The target was an antibiotic biosynthesis monooxygenase from Sphingomonas, or possibly one domain of it.

Target sequence: MDGARFLRIGGRFMPRHRGGQVMLIVTGAVIAAPDTVDTIVAEAARHVAQSRTERGCIAHAWHRDPDDPLRIVFLERWTDMAALRTHFAHPGSARFMTTMRGHAQAIEPIEIFEAMPVAP

Starting nanobody (VHH) sequence: QVQLQESGGGLVQAGGSLRLSCAASGGTKVIFNMAWFRQAPGKAREFAAGIGVFYGSTDYEDSVKGRFTISRDNAKNTMYLQMNSLKPEDTAVYYCAADVLGRDTVGRKLSDYDYWGKGTQVTVSS

Co-folded model of the target and the binder:
Amino acid sequence: MDGARFLRIGGRFMPRHRGGQVMLIVTGAVIAAPDTVDTIVAEAARHVAQSRTERGCIAHAWHRDPDDPLRIVFLERWTDMAALRTHFAHPGSARFMTTMRGHAQAIEPIEIFEAMPVAP
Amino acid sequence: QVQLQESGGGLVQAGGSLRLSCAASGGTKVIFNMAWFRQAPGKAREFAAGIGVFYGSTDYEDSVKGRFTISRDNAKNTMYLQMNSLKPEDTAVYYCAADVLGRDTVGRKLSDYDYWGKGTQVTVSS
Repeated sequence: MDGARFLRIGGRFMPRHRGGQVMLIVTGAVIAAPDTVDTIVAEAARHVAQSRTERGCIAHAWHRDPDDPLRIVFLERWTDMAALRTHFAHPGSARFMTTMRGHAQAIEPIEIFEAMPVAP
Repeated sequence: QVQLQESGGGLVQAGGSLRLSCAASGGTKVIFNMAWFRQAPGKAREFAAGIGVFYGSTDYEDSVKGRFTISRDNAKNTMYLQMNSLKPEDTAVYYCAADVLGRDTVGRKLSDYDYWGKGTQVTVSS
């Protein structure tokens, strides 16, 4: 993982700084059962739609894993930690987590990563 | 991997005060709830106090209500337990615990928590 590597330019070191373009990437997944997957997908869709209306949400999506149709995967991008904390405190997020705990066979922990766009 | 490090335990006279700290580090996983459990000599590990990281809710076992105060510093990713009016029956090893699976309320059961610290001894002498 090279997220903090320095570059050398013109005889001096140039750190990669987090500017106004640093974002947060959030990942997560739940493992459904055959008899709960429809309930989980319905709540995933509602949660994603609500999340997309929140300040600081750059992207929020859910997908079935093509290699495991019971694994529902989430990928999110957020502008900053303040927006993400507000999202985690939102009643819709609490409803989402309650539904997943009541219907999923397993929940993969939610993880947050800082990310910066890289010029090609 | 979340790591939890307790500090602030020690020996104190009855009526005294201690402040425990639990610093969380070493992971990308979101912590939704944190709690203090305690284990007195010869007893099971039991819930003492808990706090919601995002919801701000707190919960206290009845015997510590009004004497113990749980709080959190988000910037330091650290939870505190202020223990006042300490009694000999508060003598125990105090454990920090963290919930990464996203409950919307503070849980009181051991199974509600995924990561645990090593514990810090609190001894209250008469």

The site on the target combined a helical face (Arg85, Phe88, Ala89, Ala94, Met97, Thr98 and Arg101) with a stretch of strand and loop from Ile107 to Ile112. Residues are numbered sequentially along each chain, not by an antibody scheme. All structures and binding outcomes described here were computed rather than measured.

## Candidate 1

Applied to the starting binder, Y55P/L101F/G102S was predicted to be highly detrimental to binding. Binder Tyr55 had rested against target Ala89 and Ala94, Leu101 against target Pro109, and Gly102 had grazed target Met97. The variant could not be placed reliably. Adding proline and removing glycine may have restricted the loops.

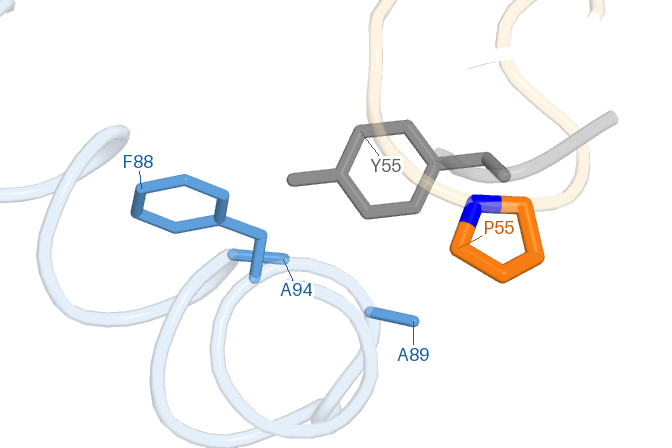
Y55P near target Phe88, Ala89 and Ala94, with the old side chain gray, the new one orange and target residues blue. These views use one predicted model apiece and draw its polar contacts as dashes; only those that persist from model to model count as bonds in the text.

## Candidate 2

In the screen, V30P/G102R/D104E was predicted to weaken binding greatly. Binder Val30 had nestled among target Phe88, Ile110 and Ile112, sharing a backbone hydrogen bond with Ile110, while binder Asp104 hydrogen-bonded to target Thr98. No dependable complex emerged. Proline lacks an amide hydrogen and may have disrupted the backbone pairing, although the other edits could have contributed.

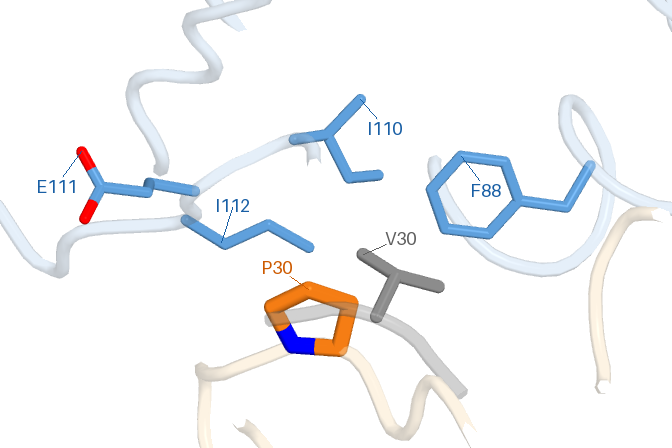
V30P beside target Phe88, Ile110 and Ile112.

## Candidate 3

With V100T/R103L, predicted binding deteriorated relative to the running best. Binder Val100 had packed against target Pro109, whereas the more polar threonine only brushed Pro109 and Ile110. Binder Leu103 kept the contact with target Arg101 while removing a like charge, but any relief of repulsion was apparently insufficient.

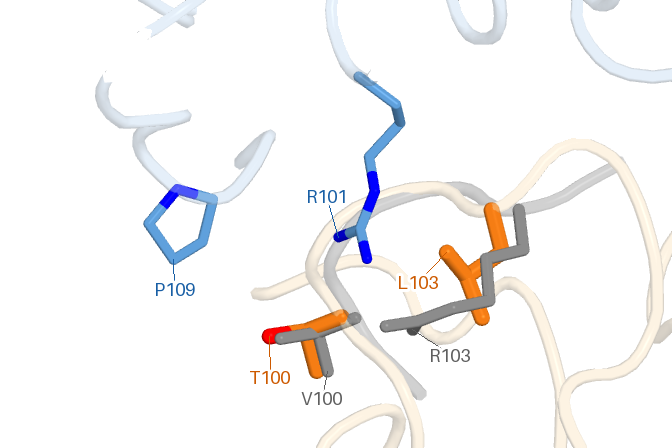
V100T/R103L with target Arg101 and Pro109.

## Candidate 4

In a word, the prediction for Y55T/R103L was worse. Binder Leu103 again lay against target Arg101, but Thr55 made no lasting contact where tyrosine had covered target Ala89 and Ala94. The lost packing may have gone uncompensated in this combination.

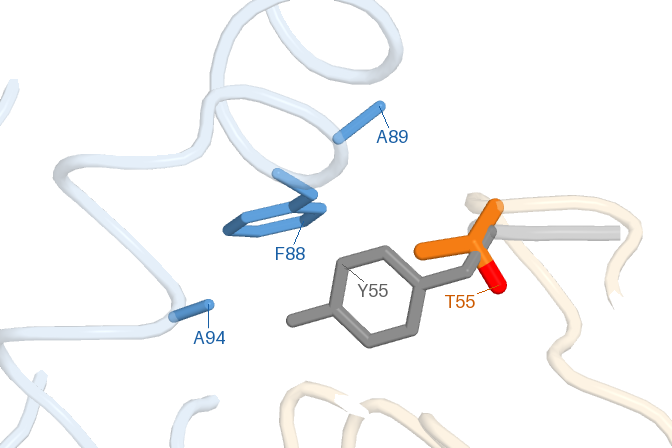
Y55T near target Phe88, Ala89 and Ala94.

## Candidate 5

V30W/D104I yielded a binder predicted to be much looser, with no trustworthy placement on the target. Tryptophan may have been too bulky for the valine's niche among target Phe88, Ile110 and Ile112. The isoleucine side chain also could not reproduce the hydrogen bond to target Thr98, and the two effects were not separated.

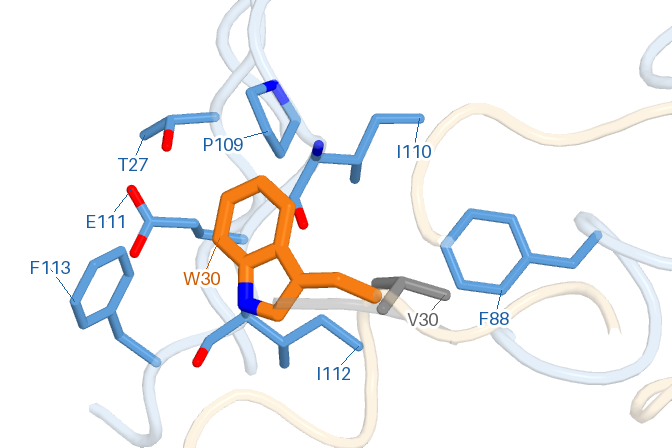
V30W laid onto the earlier pose, near target Phe88, Ile110 and Ile112.

## Candidate 6

Binding was modelled for F54Y/V100P, which hurt it severely. Binder Phe54 had lain against target Arg85, Phe88 and Ala89, and Val100 against target Pro109. The new contacts were uncertain; an added hydroxyl in a packed spot or a proline constraining CDR3 could each have been responsible.

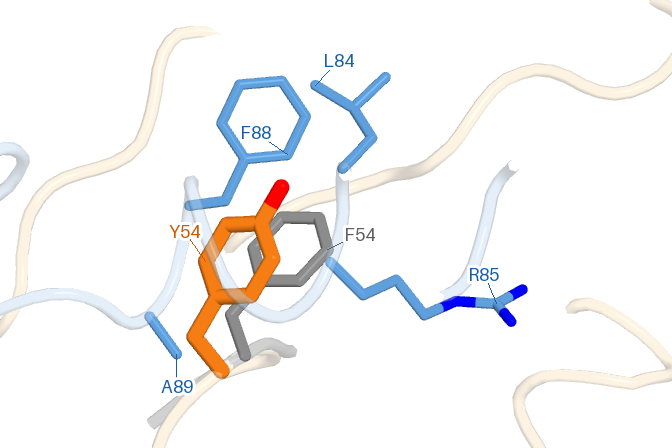
F54Y laid onto the earlier pose, near target Arg85, Phe88 and Ala89.

## Candidate 7

T28V/F32I was predicted to be strongly detrimental. Binder Thr28 had hydrogen-bonded to target Glu111 and paired with the backbone of target Ile112, while binder Phe32 leaned on target Ile110. No reliable arrangement was found. Valine lacks threonine's hydroxyl and isoleucine is smaller than phenylalanine, so both polar contact and packing may have suffered.

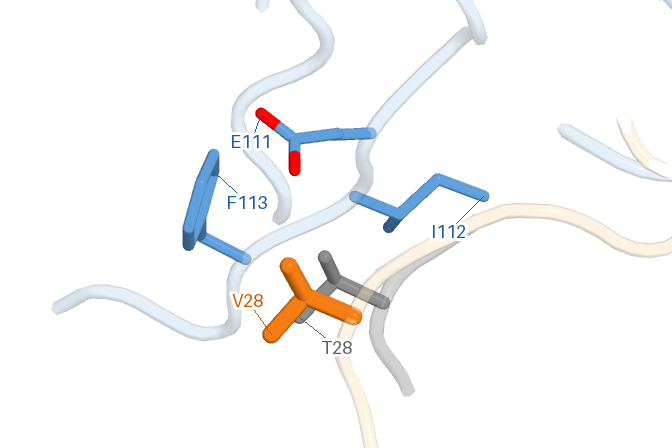
T28V beside target Glu111, Ile112 and Phe113.

## Candidate 8

In the screen, Y55T/D104G was predicted to strengthen binding. Binder Thr55 only grazed target Ala89, and Gly104 exchanged the hydrogen bond with target Thr98 for faint contacts along the helix. Elsewhere, binder Phe32 gained packing against target Met97, and binder Asp99 formed a salt bridge with target Arg101. The smaller residues may have let the loops settle more favorably. Both edits were carried forward.

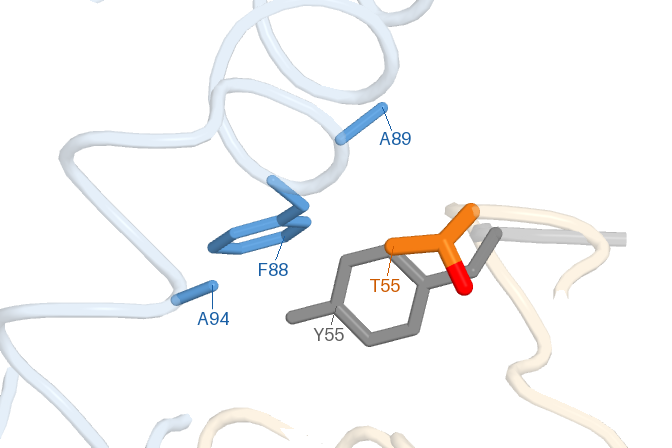
Y55T with target Phe88, Ala89 and Ala94.

## Candidate 9

With F32W/R103L, predicted binding remained about level with the new running best. Binder Trp32 met the same target residues as phenylalanine had (Phe88, Met97 and Ile110), and binder Leu103 retained contact with target Arg101. The hydrophobic patch seemed to accommodate the larger ring, but neither edit was kept.

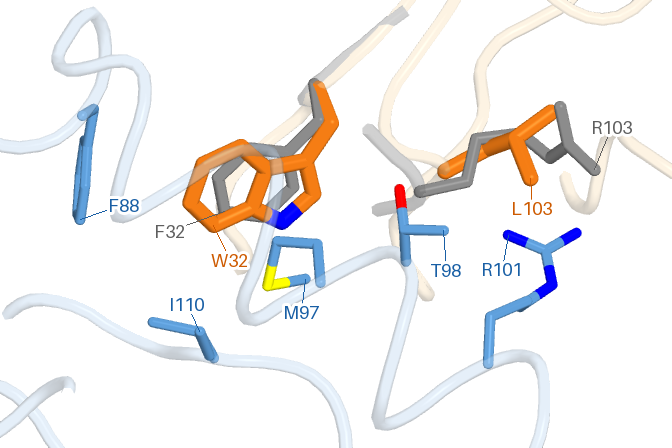
F32W/R103L with target Phe88, Met97, Arg101 and Ile110.

## Candidate 10

The prediction for V100T/R103L was, in a word, neutral. Binder Thr100 again loosened the contact with target Pro109, and Leu103 stayed against target Arg101. The same pair had been harmful in the starting design, so its effect apparently depended on the surrounding sequence. The running best stood.

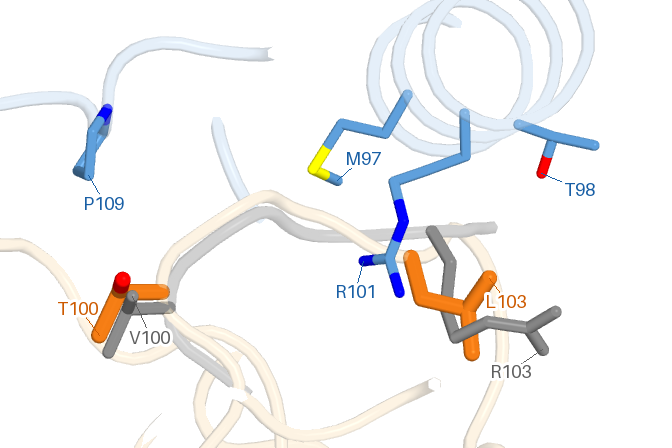
V100T/R103L near target Met97, Thr98, Arg101 and Pro109.

## Candidate 11

T28R/T55F yielded a far looser binder in the prediction, without a credible bound arrangement. Binder Thr28 had hydrogen-bonded to target Glu111; arginine, despite its complementary charge, may have been too long to preserve that geometry. Phenylalanine also restored bulk where binder Thr55 had only skimmed target Ala89.

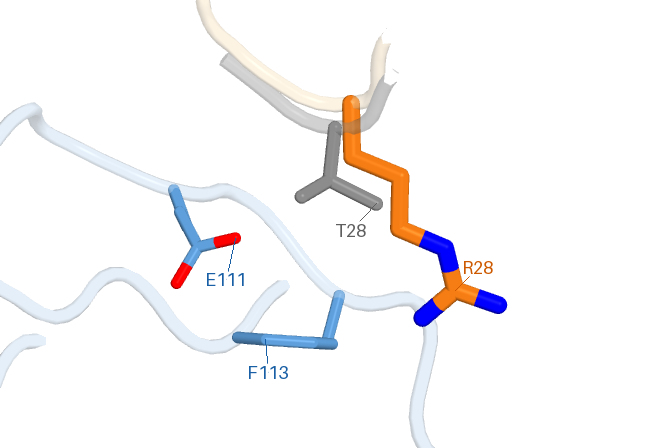
T28R laid onto the earlier pose, beside target Glu111 and Phe113.

## Candidate 12

Binding was computed for T55G/L101F, which hurt it greatly. Binder Leu101 had fitted against target Ile107 and Pro109, whereas Thr55 scarcely reached target Ala89. The variant's position was unresolved. A rigid aromatic ring may have suited the leucine's site poorly, or glycine may have made CDR2 too mobile.

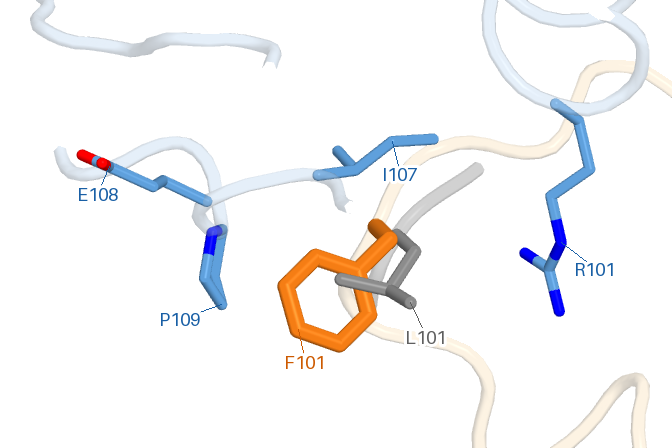
L101F laid onto the earlier pose, near target Arg101, Ile107 and Pro109.

## Candidate 13

Applied to the running best, K29A/F32W/V100T was predicted to be detrimental. Binder Lys29 and Val100 had both pressed against target Pro109, which their replacements touched only lightly, while Trp32 preserved the phenylalanine's contacts. Binder Asp112 gained a salt bridge with target Arg101, but binder Asn74 lost its packing against target Arg85. The losses may have outweighed the gain.

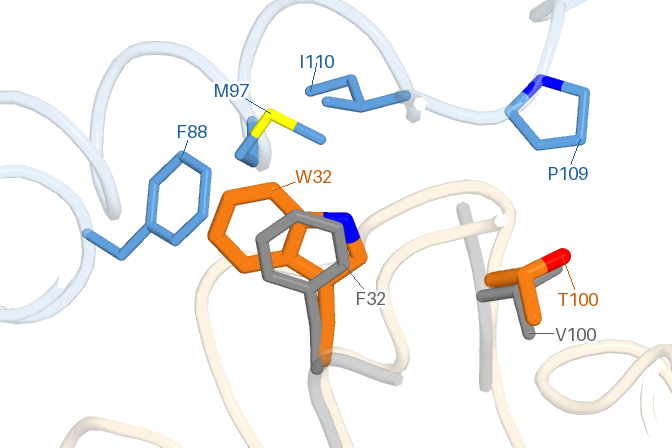
F32W/V100T with target Phe88, Met97, Pro109 and Ile110.

## Candidate 14

F54D/L101V/G102F was predicted to weaken binding sharply, and no convincing complex was obtained. Aspartate removed the ring that had covered target Arg85, Phe88 and Ala89, and valine shortened the side chain facing target Ile107 and Pro109. Binder Gly102 had formed a backbone hydrogen bond to target Arg101, which phenylalanine may have disturbed. Any of these could have contributed.

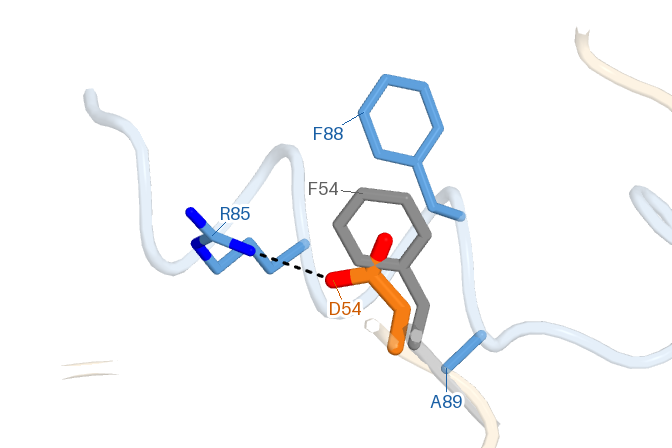
F54D beside target Arg85, Phe88 and Ala89.

## Candidate 15

With K29A/N33G, predicted binding improved on the running best. Binder Ala29 traded the lysine's packing against target Pro109 for glancing contacts with Pro109, Ile110 and Glu111. Binder position 33 had no persistent contact before or after, and binder Asn74 lost its packing against target Arg85. These contacts did not explain the gain. Both edits were carried forward.

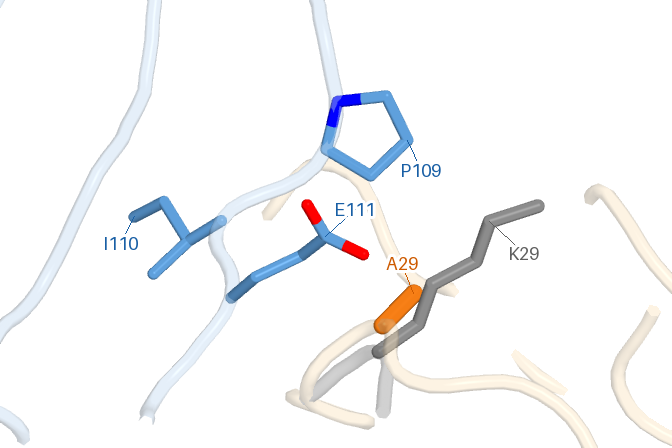
K29A beside target Pro109, Ile110 and Glu111.

## Candidate 16

Summed up in a word, the prediction for F32W/G52Y/V100T was better. Binder Trp32 kept the contacts with target Phe88, Met97 and Ile110, and Thr100 met target Pro109 more lightly than valine had. Binder Tyr52 just reached target Met97, where glycine had made no lasting contact, and binder Arg103 gained a backbone hydrogen bond to target Thr98. The added rings may have improved the fit against the helix, though no edit was isolated. All three were kept.

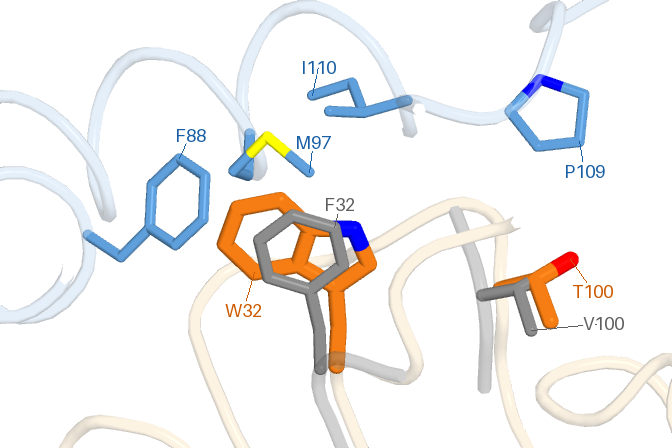
F32W/V100T near target Phe88, Met97, Pro109 and Ile110.

## The resulting design

Candidate 16 was the best design overall. Carrying K29A/F32W/N33G/G52Y/Y55T/V100T/D104G, it was predicted to bind far better than the start, and its interface was modelled with confidence.

Final sequence: QVQLQESGGGLVQAGGSLRLSCAASGGTAVIWGMAWFRQAPGKAREFAAGIYVFTGSTDYEDSVKGRFTISRDNAKNTMYLQMNSLKPEDTAVYYCAADTLGRGTVGRKLSDYDYWGKGTQVTVSS

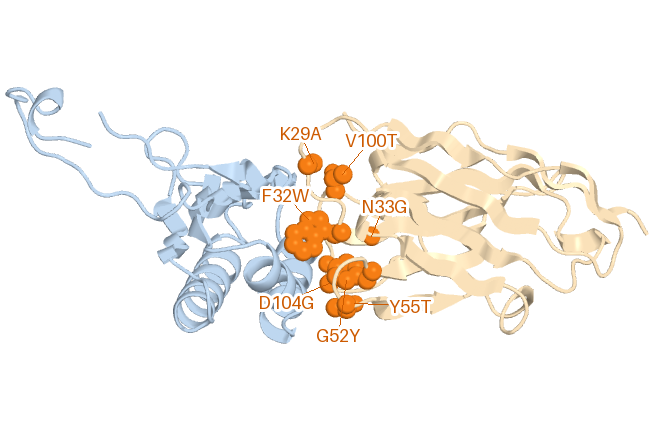
The final complex, with the target pale blue, the binder pale orange and side chains that differ from the start as orange spheres.

Along the target's strand and loop, the predictions favored compact CDR1 residues: a hydrogen-bonding Thr28 beside target Glu111, and a small hydrophobic Val30 paired with the backbone of target Ile110. An aliphatic Leu101 in the binder covered target Ile107 and Pro109. On the helical face they favored aromatic binder residues, with tryptophan or phenylalanine at position 32 against target Phe88 and Met97, and Phe54 against target Arg85, Phe88 and Ala89. Target Arg101 was met by the binder's acidic Asp99 and the backbone of its Gly102.

Small residues at binder positions 55 and 104 were favored together, as were those at 29 and 33. Context mattered, since K29A/F32W/V100T was unfavorable without N33G/G52Y yet belonged to the best design with them. The predictions favored avoiding proline in the contacting loops, added bulk at binder positions 28, 30, 101 and 102, and polar replacements for binder Phe54, although each of these cautions rested on edits made in combination.